The target is a kinase from Bacillaceae, possibly a single domain of it: MTIDIGSVVKARYKTGSYVGRIKEERGKFYLVEILAVLKHPQQGDLHHPKETEDVFFHERRALAQHEKANIPKTAVSAYMDTVPDYSDSLRAAVQQLKHDLEQQPASRYQELALANVETLKKDYFK

The starting design is a helical minibinder of 77 residues: SDEEVERLQRRADELEERFLEAPLEELREIRRDIAQLQRDVREAARRSGRRAPYAKAAFDADDLLLMVEELERALAQ

Modelled complex:
């Protein structure tokens, strides 16, 4: 299966995963237009998880519908399913992230990440 | 200061442009520069006693570092 301009793809981007359409080829990257969310980004500082006092605990939003991002070609693969509705996919992805966090042992990380999830839900689903 | 925040943010923006445009053999140097930016942002935030003004630059550096690391890992395979 050949991936080229116009292809619908699965794309991993900054700890999230998306369904998108390739709009342009840009050297090492494709310019990808977002169609749906498969996996919501992780929360917090991804390089300093063991440092609790000197880290930024980043709130990380999913890419919006039709937002375009430069995504490495190596992070893109063929997508063979129906494209879900963006709003439905975002809601499911946020709920899955919440569920995954709730299954972890209690920790400072879990507490902060769940707080971010609640803030994101209010912003996404007013 | 506001001037330091703006300077750090410009460095982040410039590093992103370098990452997007540079040939693959420059990735190691770019990674090193991003890691240094990340350290500089954290130090500036600590010295100022205020994290909030530096949050975007810190976010951008963390994201860029992740993207470079993922690309390097994929190419090593």
């Amino acid at each position: 299966m050949t991936i080229d301009i116009g292809s619908v793809v699965k794309a991993r981007y900054k700890t999230g995963s998306y369904v998108g359409r390739i709009k342009e080829e840009r050297g090492k990257f494709y310019l990808v237009e977002i169609l749906a969310v498969l996996k919501h980004p992780q929360q917090g500082d991804l390089h300093h998880p063991k440092e609790t006092e000197d880290v930024f605990f980043h709130e990380r939003r999913a890419l919006a519908q039709h937002e375009k991002a430069n995504i490495p070609k190596t992070a893109v693969s063929a997508y063979m399913d129906t494209v879900p509705d963006y709003s439905d996919s975002l809601r499911a992805a946020v709920q899955q992230l919440k569920h995954d966090l709730e299954q972890q042992p209690a920790s400072r990380y879990q507490e902060l990440a769940l707080a971010n999830v609640e803030t994101l839900k209010k912003d996404y689903f007013k | 200061s506001d001037e330091e925040v703006e300077r750090l943010q410009r460095r982040a923006d410039e590093l992103e442009e370098r990452f997007l445009e540079a040939p693959l053999e420059e990735l190691r140097e770019i990674r090193r520069d991003i890691a240094q930016l990340q350290r500089d942002v954290r130090e500036a935030a600590r010295r100022s006693g205020r994290r909030a003004p530096y949050a975007k630059a810190a976010f951008d550096a963390d994201d860029l570092l992740l993207m470079v690391e993922e690309l390097e890992r994929a190419l090593a395979q």

The site combines strands and loops of the target. Binder helix 3 runs past target Phe56, His58, Arg60, Leu46, His47 and Lys14, while the end of helix 1 meets target Lys28 and Phe29. All structures and binding effects described here are computed, not measured. Each trial edits the best design so far, called the incumbent.

## Trial 1: Glu70Phe

Glu70Phe replaces a glutamate in binder helix 3 that only grazes target Arg12. The modelled interface deteriorates, and the starting design remains the incumbent. The ring lies against target Arg12, Pro72 and Ala75, and binder Leu71 reaches target Pro72. The added packing may not repay the loss of a negative charge near the arginine.

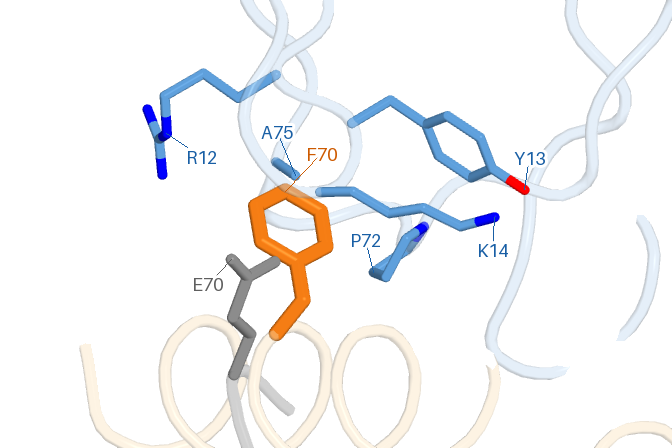
Glu70Phe is shown with the old side chain in gray, the new one in orange and target residues, including Arg12, Pro72 and Ala75, in blue. In every panel, a dashed line is a polar contact in that particular model; the discussion ignores those that don't recur across predictions.

## Trial 2: Ile34Val

Ile34Val shortens a residue in binder helix 2 that has no persistent contact with the target. The calculation favors the edit, and it is carried forward. Valine does not engage the target either, so contacts do not explain the gain; an effect on the binder's own helix packing is possible.

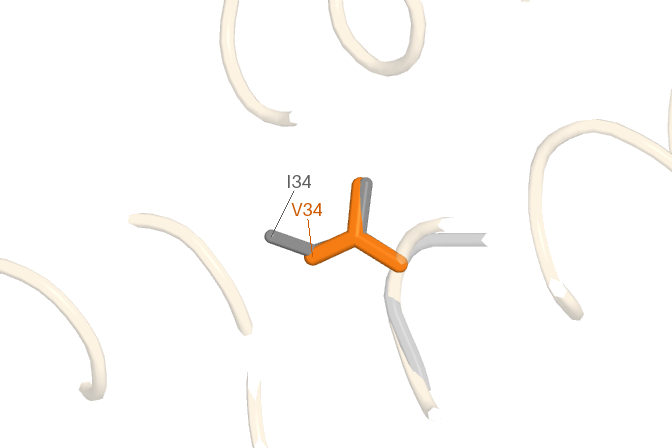
Ile34Val is shown with no target residue near enough to draw.

## Trial 3: Arg42Phe

Arg42Phe alters binder helix 2, where the incumbent's arginine forms a salt bridge with target Asp45 and hydrogen bonds to target His48 and the Asp54 backbone. The edit is predicted to destabilize the complex and is dropped. Phenylalanine rests on target Val55 and Phe56 instead, which apparently falls short of replacing the polar interactions.

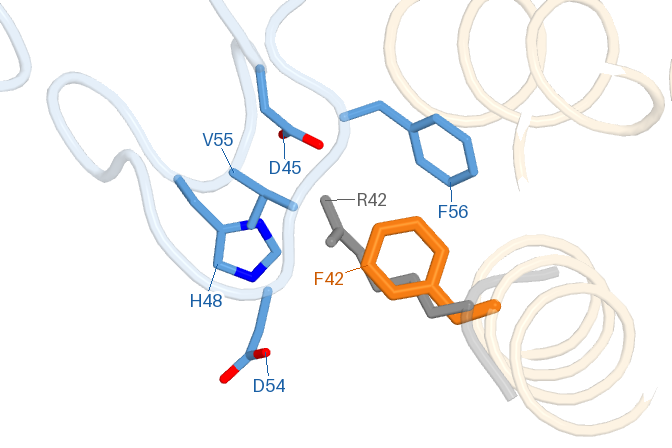
Arg42Phe appears with target Asp45, His48, Asp54, Val55 and Phe56.

## Trial 4: Ala58Ile

Ala58Ile enlarges a residue of binder helix 3 that sits against target Phe56. It is disfavored by the calculation, so alanine stays. Isoleucine still touches that ring, but binder Arg51 and Ala55 lose contact with it as binder Arg42 gains it. The extra bulk probably disturbs how the ring is seated.

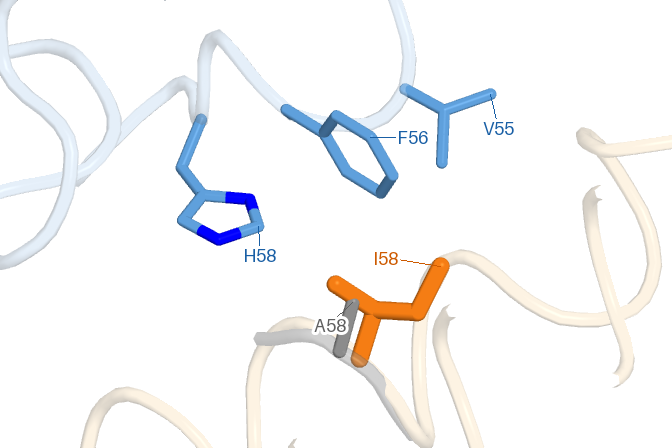
Ala58Ile is drawn beside target Val55, Phe56 and His58.

## Trial 5: Phe59Ser

Phe59Ser removes an aromatic ring from binder helix 3 that lies against target His58 and Arg60. The modelled interface improves, and the incumbent becomes Ile34Val/Phe59Ser. Serine touches only His58, which binder Asp62 now also meets, while binder Asp63 loses its salt bridge to target Lys14. The rigid ring may have hindered the fit of this polar loop.

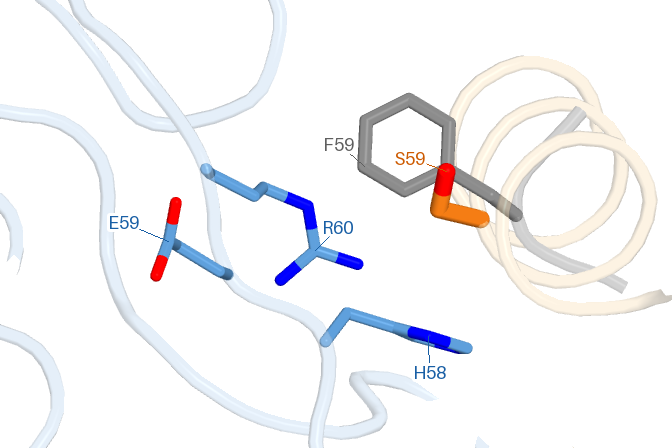
Phe59Ser is shown with target His58, Glu59 and Arg60.

## Trial 6: Ala74Leu

Near the end of binder helix 3, Ala74Leu changes a residue touching target Thr74. The calculation disfavors it, and the incumbent stands. Leucine reaches target Ala75 as well as Thr74, but binder Met67 loses contact with target Pro72. A larger side chain may lift this end of the helix.

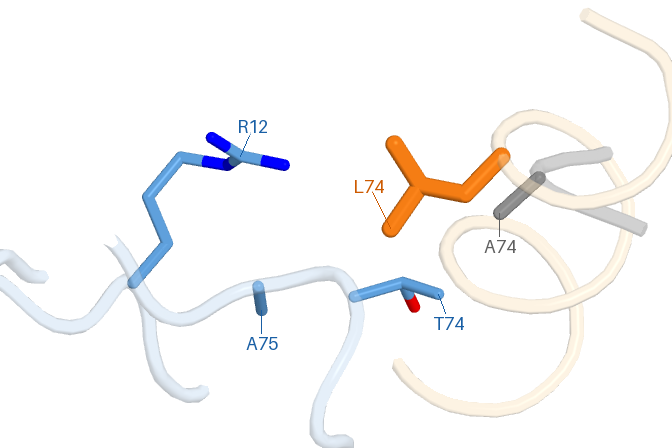
Ala74Leu appears alongside target Arg12, Thr74 and Ala75.

## Trial 7: Ala74Ile

Ala74Ile puts a beta-branched residue at the same binder position, where alanine meets target Thr74. The modelled interface deteriorates sharply, and alanine is retained. Isoleucine finds no new partner, and binder Arg73 comes close to target Arg12. Crowding near the backbone and repulsion between the positive charges could both contribute.

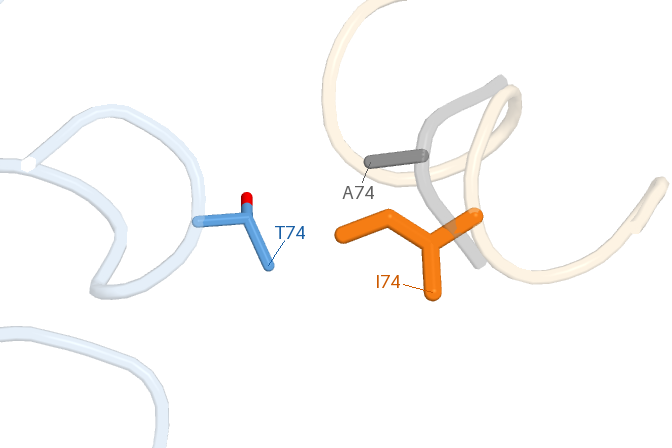
Ala74Ile is drawn next to target Thr74.

## Trial 8: Tyr54Leu

Tyr54Leu exchanges an aromatic residue of binder helix 3, in contact with target Phe56, for an aliphatic one. Predicted stability is essentially unchanged, and the edit is not adopted. Leucine keeps the contact, and binder Val41 also reaches the target ring. Nonpolar surface seems sufficient here, without aromaticity or a hydroxyl.

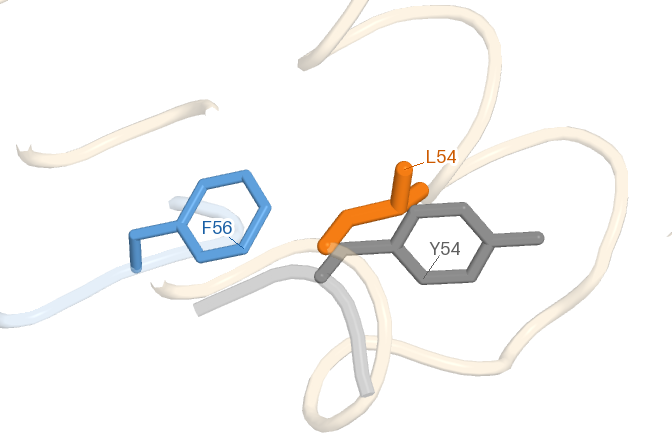
Tyr54Leu is shown against target Phe56.

## Trial 9: Asp62Val

Asp62Val replaces an aspartate in binder helix 3 that pairs with target Arg60 and hydrogen bonds to target His47 and the Leu46 backbone, though it lies near the like-charged target Asp45. The edit is predicted to destabilize the complex and is discarded. Valine merely touches target Asp45 and His58, and binder Leu66 parts from target Lys14 and Leu46. The polar network appears to be worth more than any relief of repulsion.

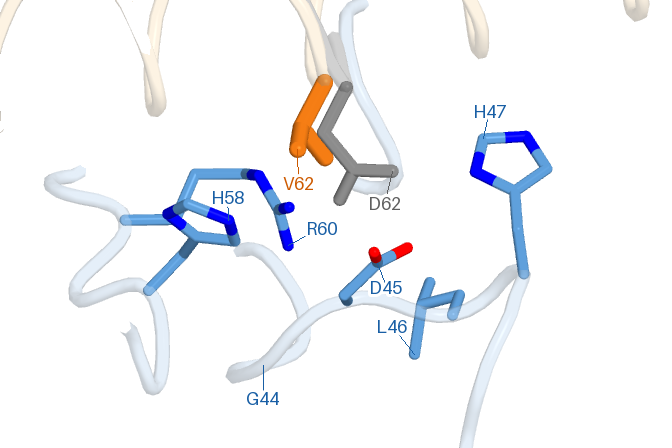
Asp62Val appears among target Asp45, Leu46, His47, His58 and Arg60.

## Trial 10: Leu20Tyr

Leu20Tyr alters the end of binder helix 1, where leucine contacts target Phe29 and Asn70 and its backbone hydrogen bonds to target Lys28. The modelled interface deteriorates, leaving the incumbent in place. Tyrosine preserves the side-chain contacts but not the hydrogen bond, perhaps because fitting the ring shifts the backbone.

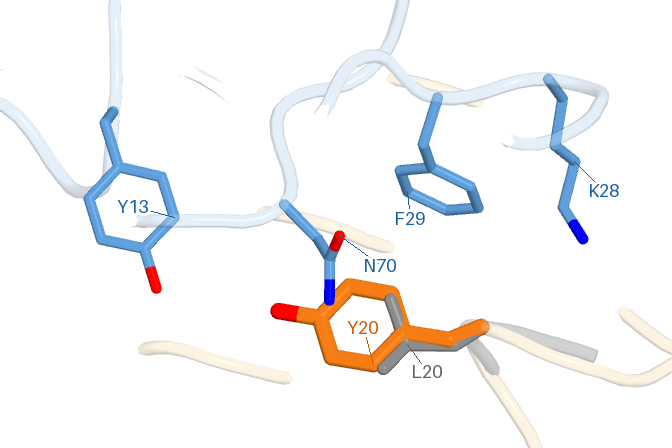
Leu20Tyr is drawn with target Tyr13, Lys28, Phe29 and Asn70.

## Trial 11: Ala58Leu

Ala58Leu returns to a binder alanine facing target Phe56. The calculation disfavors the edit, and it is set aside. Leucine touches the ring, but binder Tyr54 no longer does, and a new hydrogen bond from binder Gln38 to target His47 does not make up the difference. As with isoleucine, bulk here seems to deny neighbors access to the ring.

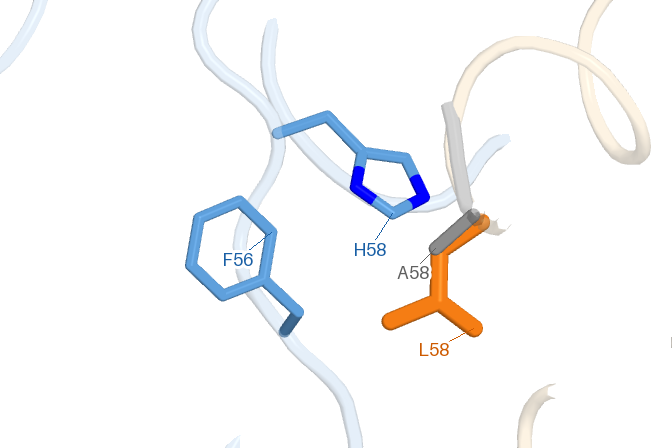
Ala58Leu is shown beside target Phe56 and His58.

## Trial 12: Ser59Met

Ser59Met lengthens the binder serine introduced in trial 5, which touches only target His58. The edit is predicted to stabilize the complex, making Ile34Val/Phe59Met the incumbent. Methionine spans target His58 and Arg60, and binder Ala55 regains contact with target Phe56. Since the original phenylalanine had the same partners yet fared worse than serine, the advantage probably lies in reaching them with a flexible chain.

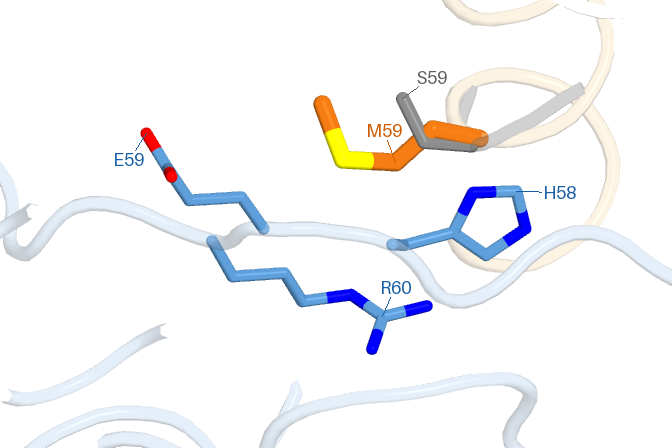
Ser59Met appears with target His58, Glu59 and Arg60.

## Trial 13: Leu66Tyr

Leu66Tyr changes a residue of binder helix 3 lying against target Lys14 and Leu46. The calculation has no clear preference, so leucine stays. Tyrosine holds those contacts and extends to target Thr15. The position seems to have room for a ring without benefiting from one.

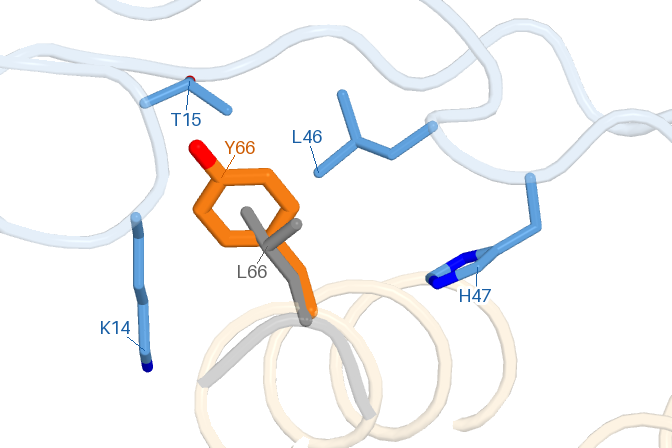
Leu66Tyr is drawn among target Lys14, Thr15, Leu46 and His47.

## Trial 14: Arg51Lys

Early in binder helix 3, Arg51Lys replaces an arginine that hydrogen bonds to the backbone of target Val55 and leans on target Phe56. The modelled interface holds level, and the incumbent is kept. Lysine reproduces these interactions, which likely explains the tolerance, although binder Arg42 loses its salt bridge to target Glu51.

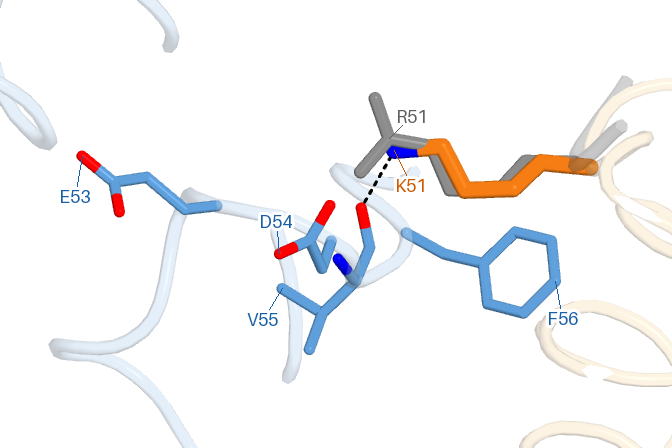
Arg51Lys is shown with target Glu53, Asp54, Val55 and Phe56.

## Trial 15: Ala22Trp

Ala22Trp falls in the loop after binder helix 1, where the alanine backbone hydrogen bonds to target Lys28. It is disfavored by the calculation and goes no further. Tryptophan makes no lasting target contact, and the backbones of binder Phe19 and Leu20 also release Lys28, though binder Pro23 meets target Phe29. The large residue plausibly reshapes the turn that holds the lysine.

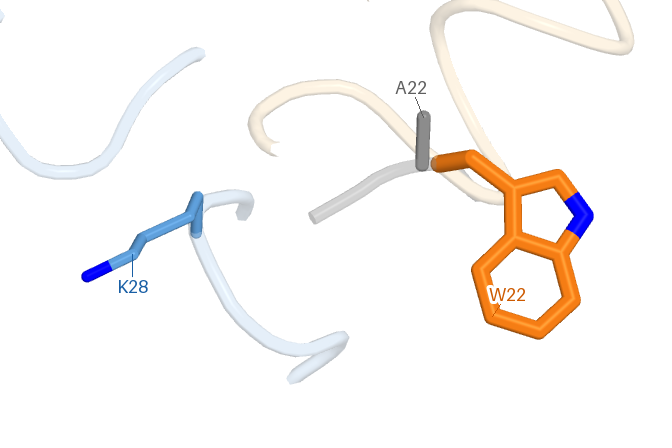
Ala22Trp appears near target Lys28.

## Trial 16: Met67Tyr

Met67Tyr replaces a methionine in binder helix 3 that nestles against target Tyr13, Lys14 and Pro72. The edit is predicted to destabilize the complex strongly and is rejected. Tyrosine keeps those partners and adds a hydrogen bond to the backbone of target Asn70, but binder Leu20 loses its bond to target Lys28, and binder Met59 leaves target Arg60. The ring may act as a wedge that shifts the binder.

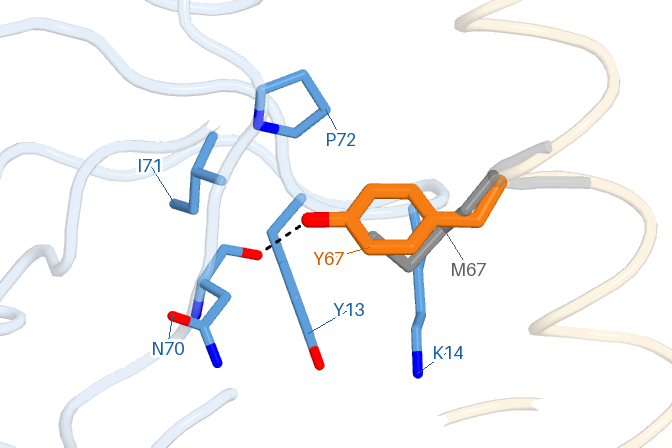
Met67Tyr is drawn with target Tyr13, Lys14, Asn70 and Pro72.

## Trial 17: Met67Glu

Met67Glu introduces a charge where the same binder methionine meets target Tyr13, Lys14 and Pro72. Predicted stability scarcely moves, and methionine remains. Glutamate gives up Tyr13 and Pro72 but forms a salt bridge with Lys14. The ion pair may offset the lost packing, and a slender chain presumably avoids the crowding of tyrosine.

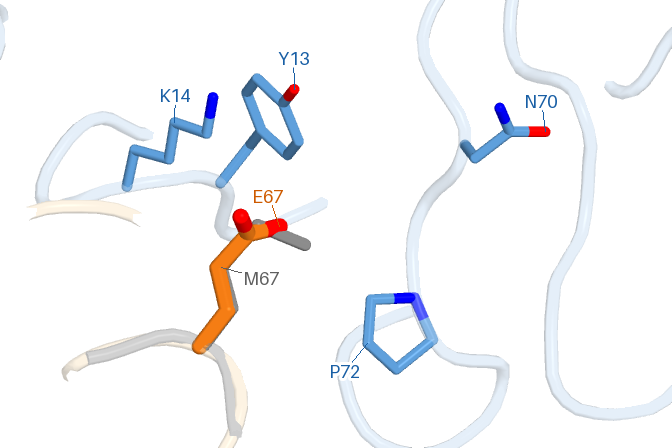
Met67Glu is shown alongside target Tyr13, Lys14, Asn70 and Pro72.

## Trial 18: Ala55Lys

Ala55Lys places a long, charged side chain on binder helix 3, where alanine touches target Phe56. The modelled interface neither improves nor deteriorates appreciably, and the incumbent stands. Lysine keeps the contact, with no changes elsewhere. Its hydrocarbon stem may serve as alanine does while the charge points toward solvent.

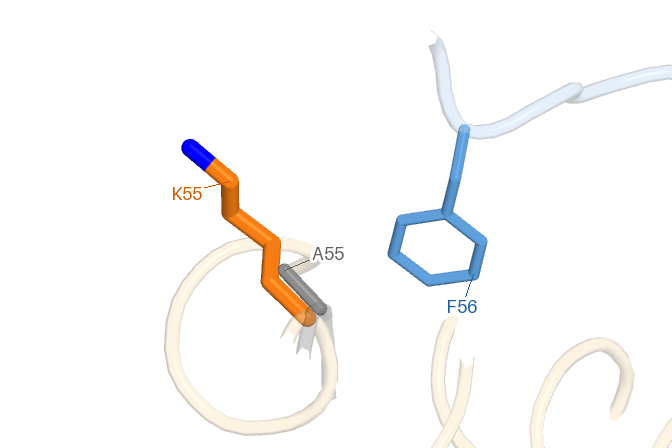
Ala55Lys appears next to target Phe56.

## Trial 19: Arg42Trp

Arg42Trp replaces the binder arginine that, in this incumbent, pairs with target Glu51, hydrogen bonds to target His48 and touches target Phe56. The calculation rates the two designs about equally, so arginine is retained. Tryptophan lies on target Val55 and Phe56, as phenylalanine does in trial 3. Its broader ring may better compensate for the lost polar bonds, although the two trials start from different incumbents.

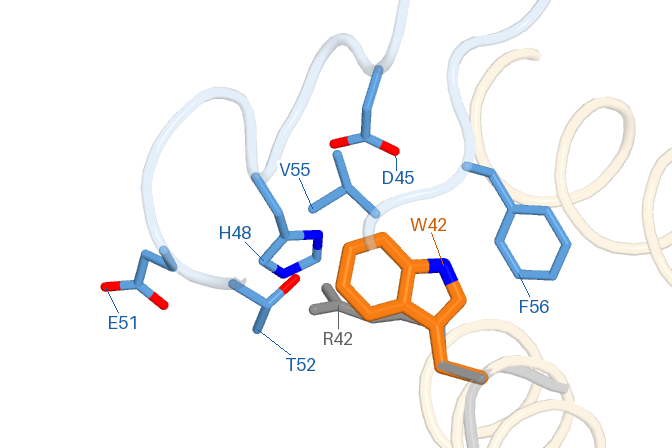
Arg42Trp is drawn with target residues including His48, Glu51, Val55 and Phe56.

## Final design

The best design overall is Ile34Val/Phe59Met, which the calculation favors over the start by a large margin and whose interface is predicted with confidence.

Its sequence is: SDEEVERLQRRADELEERFLEAPLEELREIRRDVAQLQRDVREAARRSGRRAPYAKAAMDADDLLLMVEELERALAQ

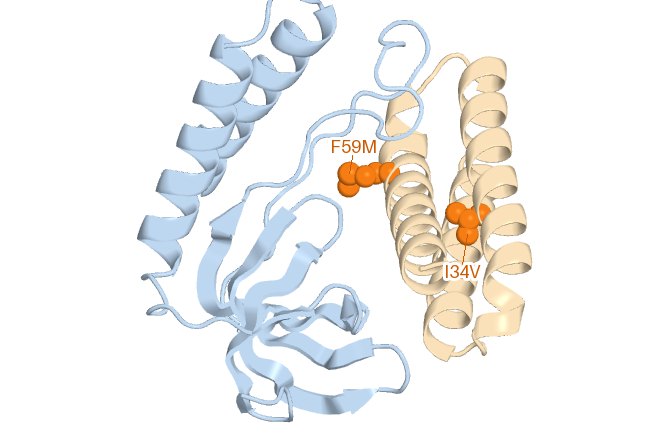
The whole final complex is shown with the target in pale blue, the binder in pale orange and the side chains that differ from the start as orange spheres.

## What the target wants from a binder

The predictions favor a binder whose helix 3 carries most of the interface. Aspartate at binder position 62 ties together target Arg60, His47 and the Leu46 backbone. Beside it, binder position 59 does best with flexible methionine, followed by serine and then phenylalanine. Target Phe56 is best accommodated by alanine at binder position 58, while the surrounding positions are more forgiving: 51 and 55 accept lysine, and 54 accepts leucine. Binder position 42 takes arginine or tryptophan, 66 leucine or tyrosine, and 67 a slender methionine or glutamate. Away from the target, valine is preferred to isoleucine at 34.

The predictions disfavor added bulk at binder positions 58 and 74, tyrosine at 67, phenylalanine at 42, and hydrophobic replacements for the acids at 62 and 70. They also favor keeping binder Leu20 and Ala22, where aromatic residues cost backbone hydrogen bonds to target Lys28. Across this site, an extra local contact often fails to improve the modelled interface, so preserving the fit of neighboring residues appears to be the better guide.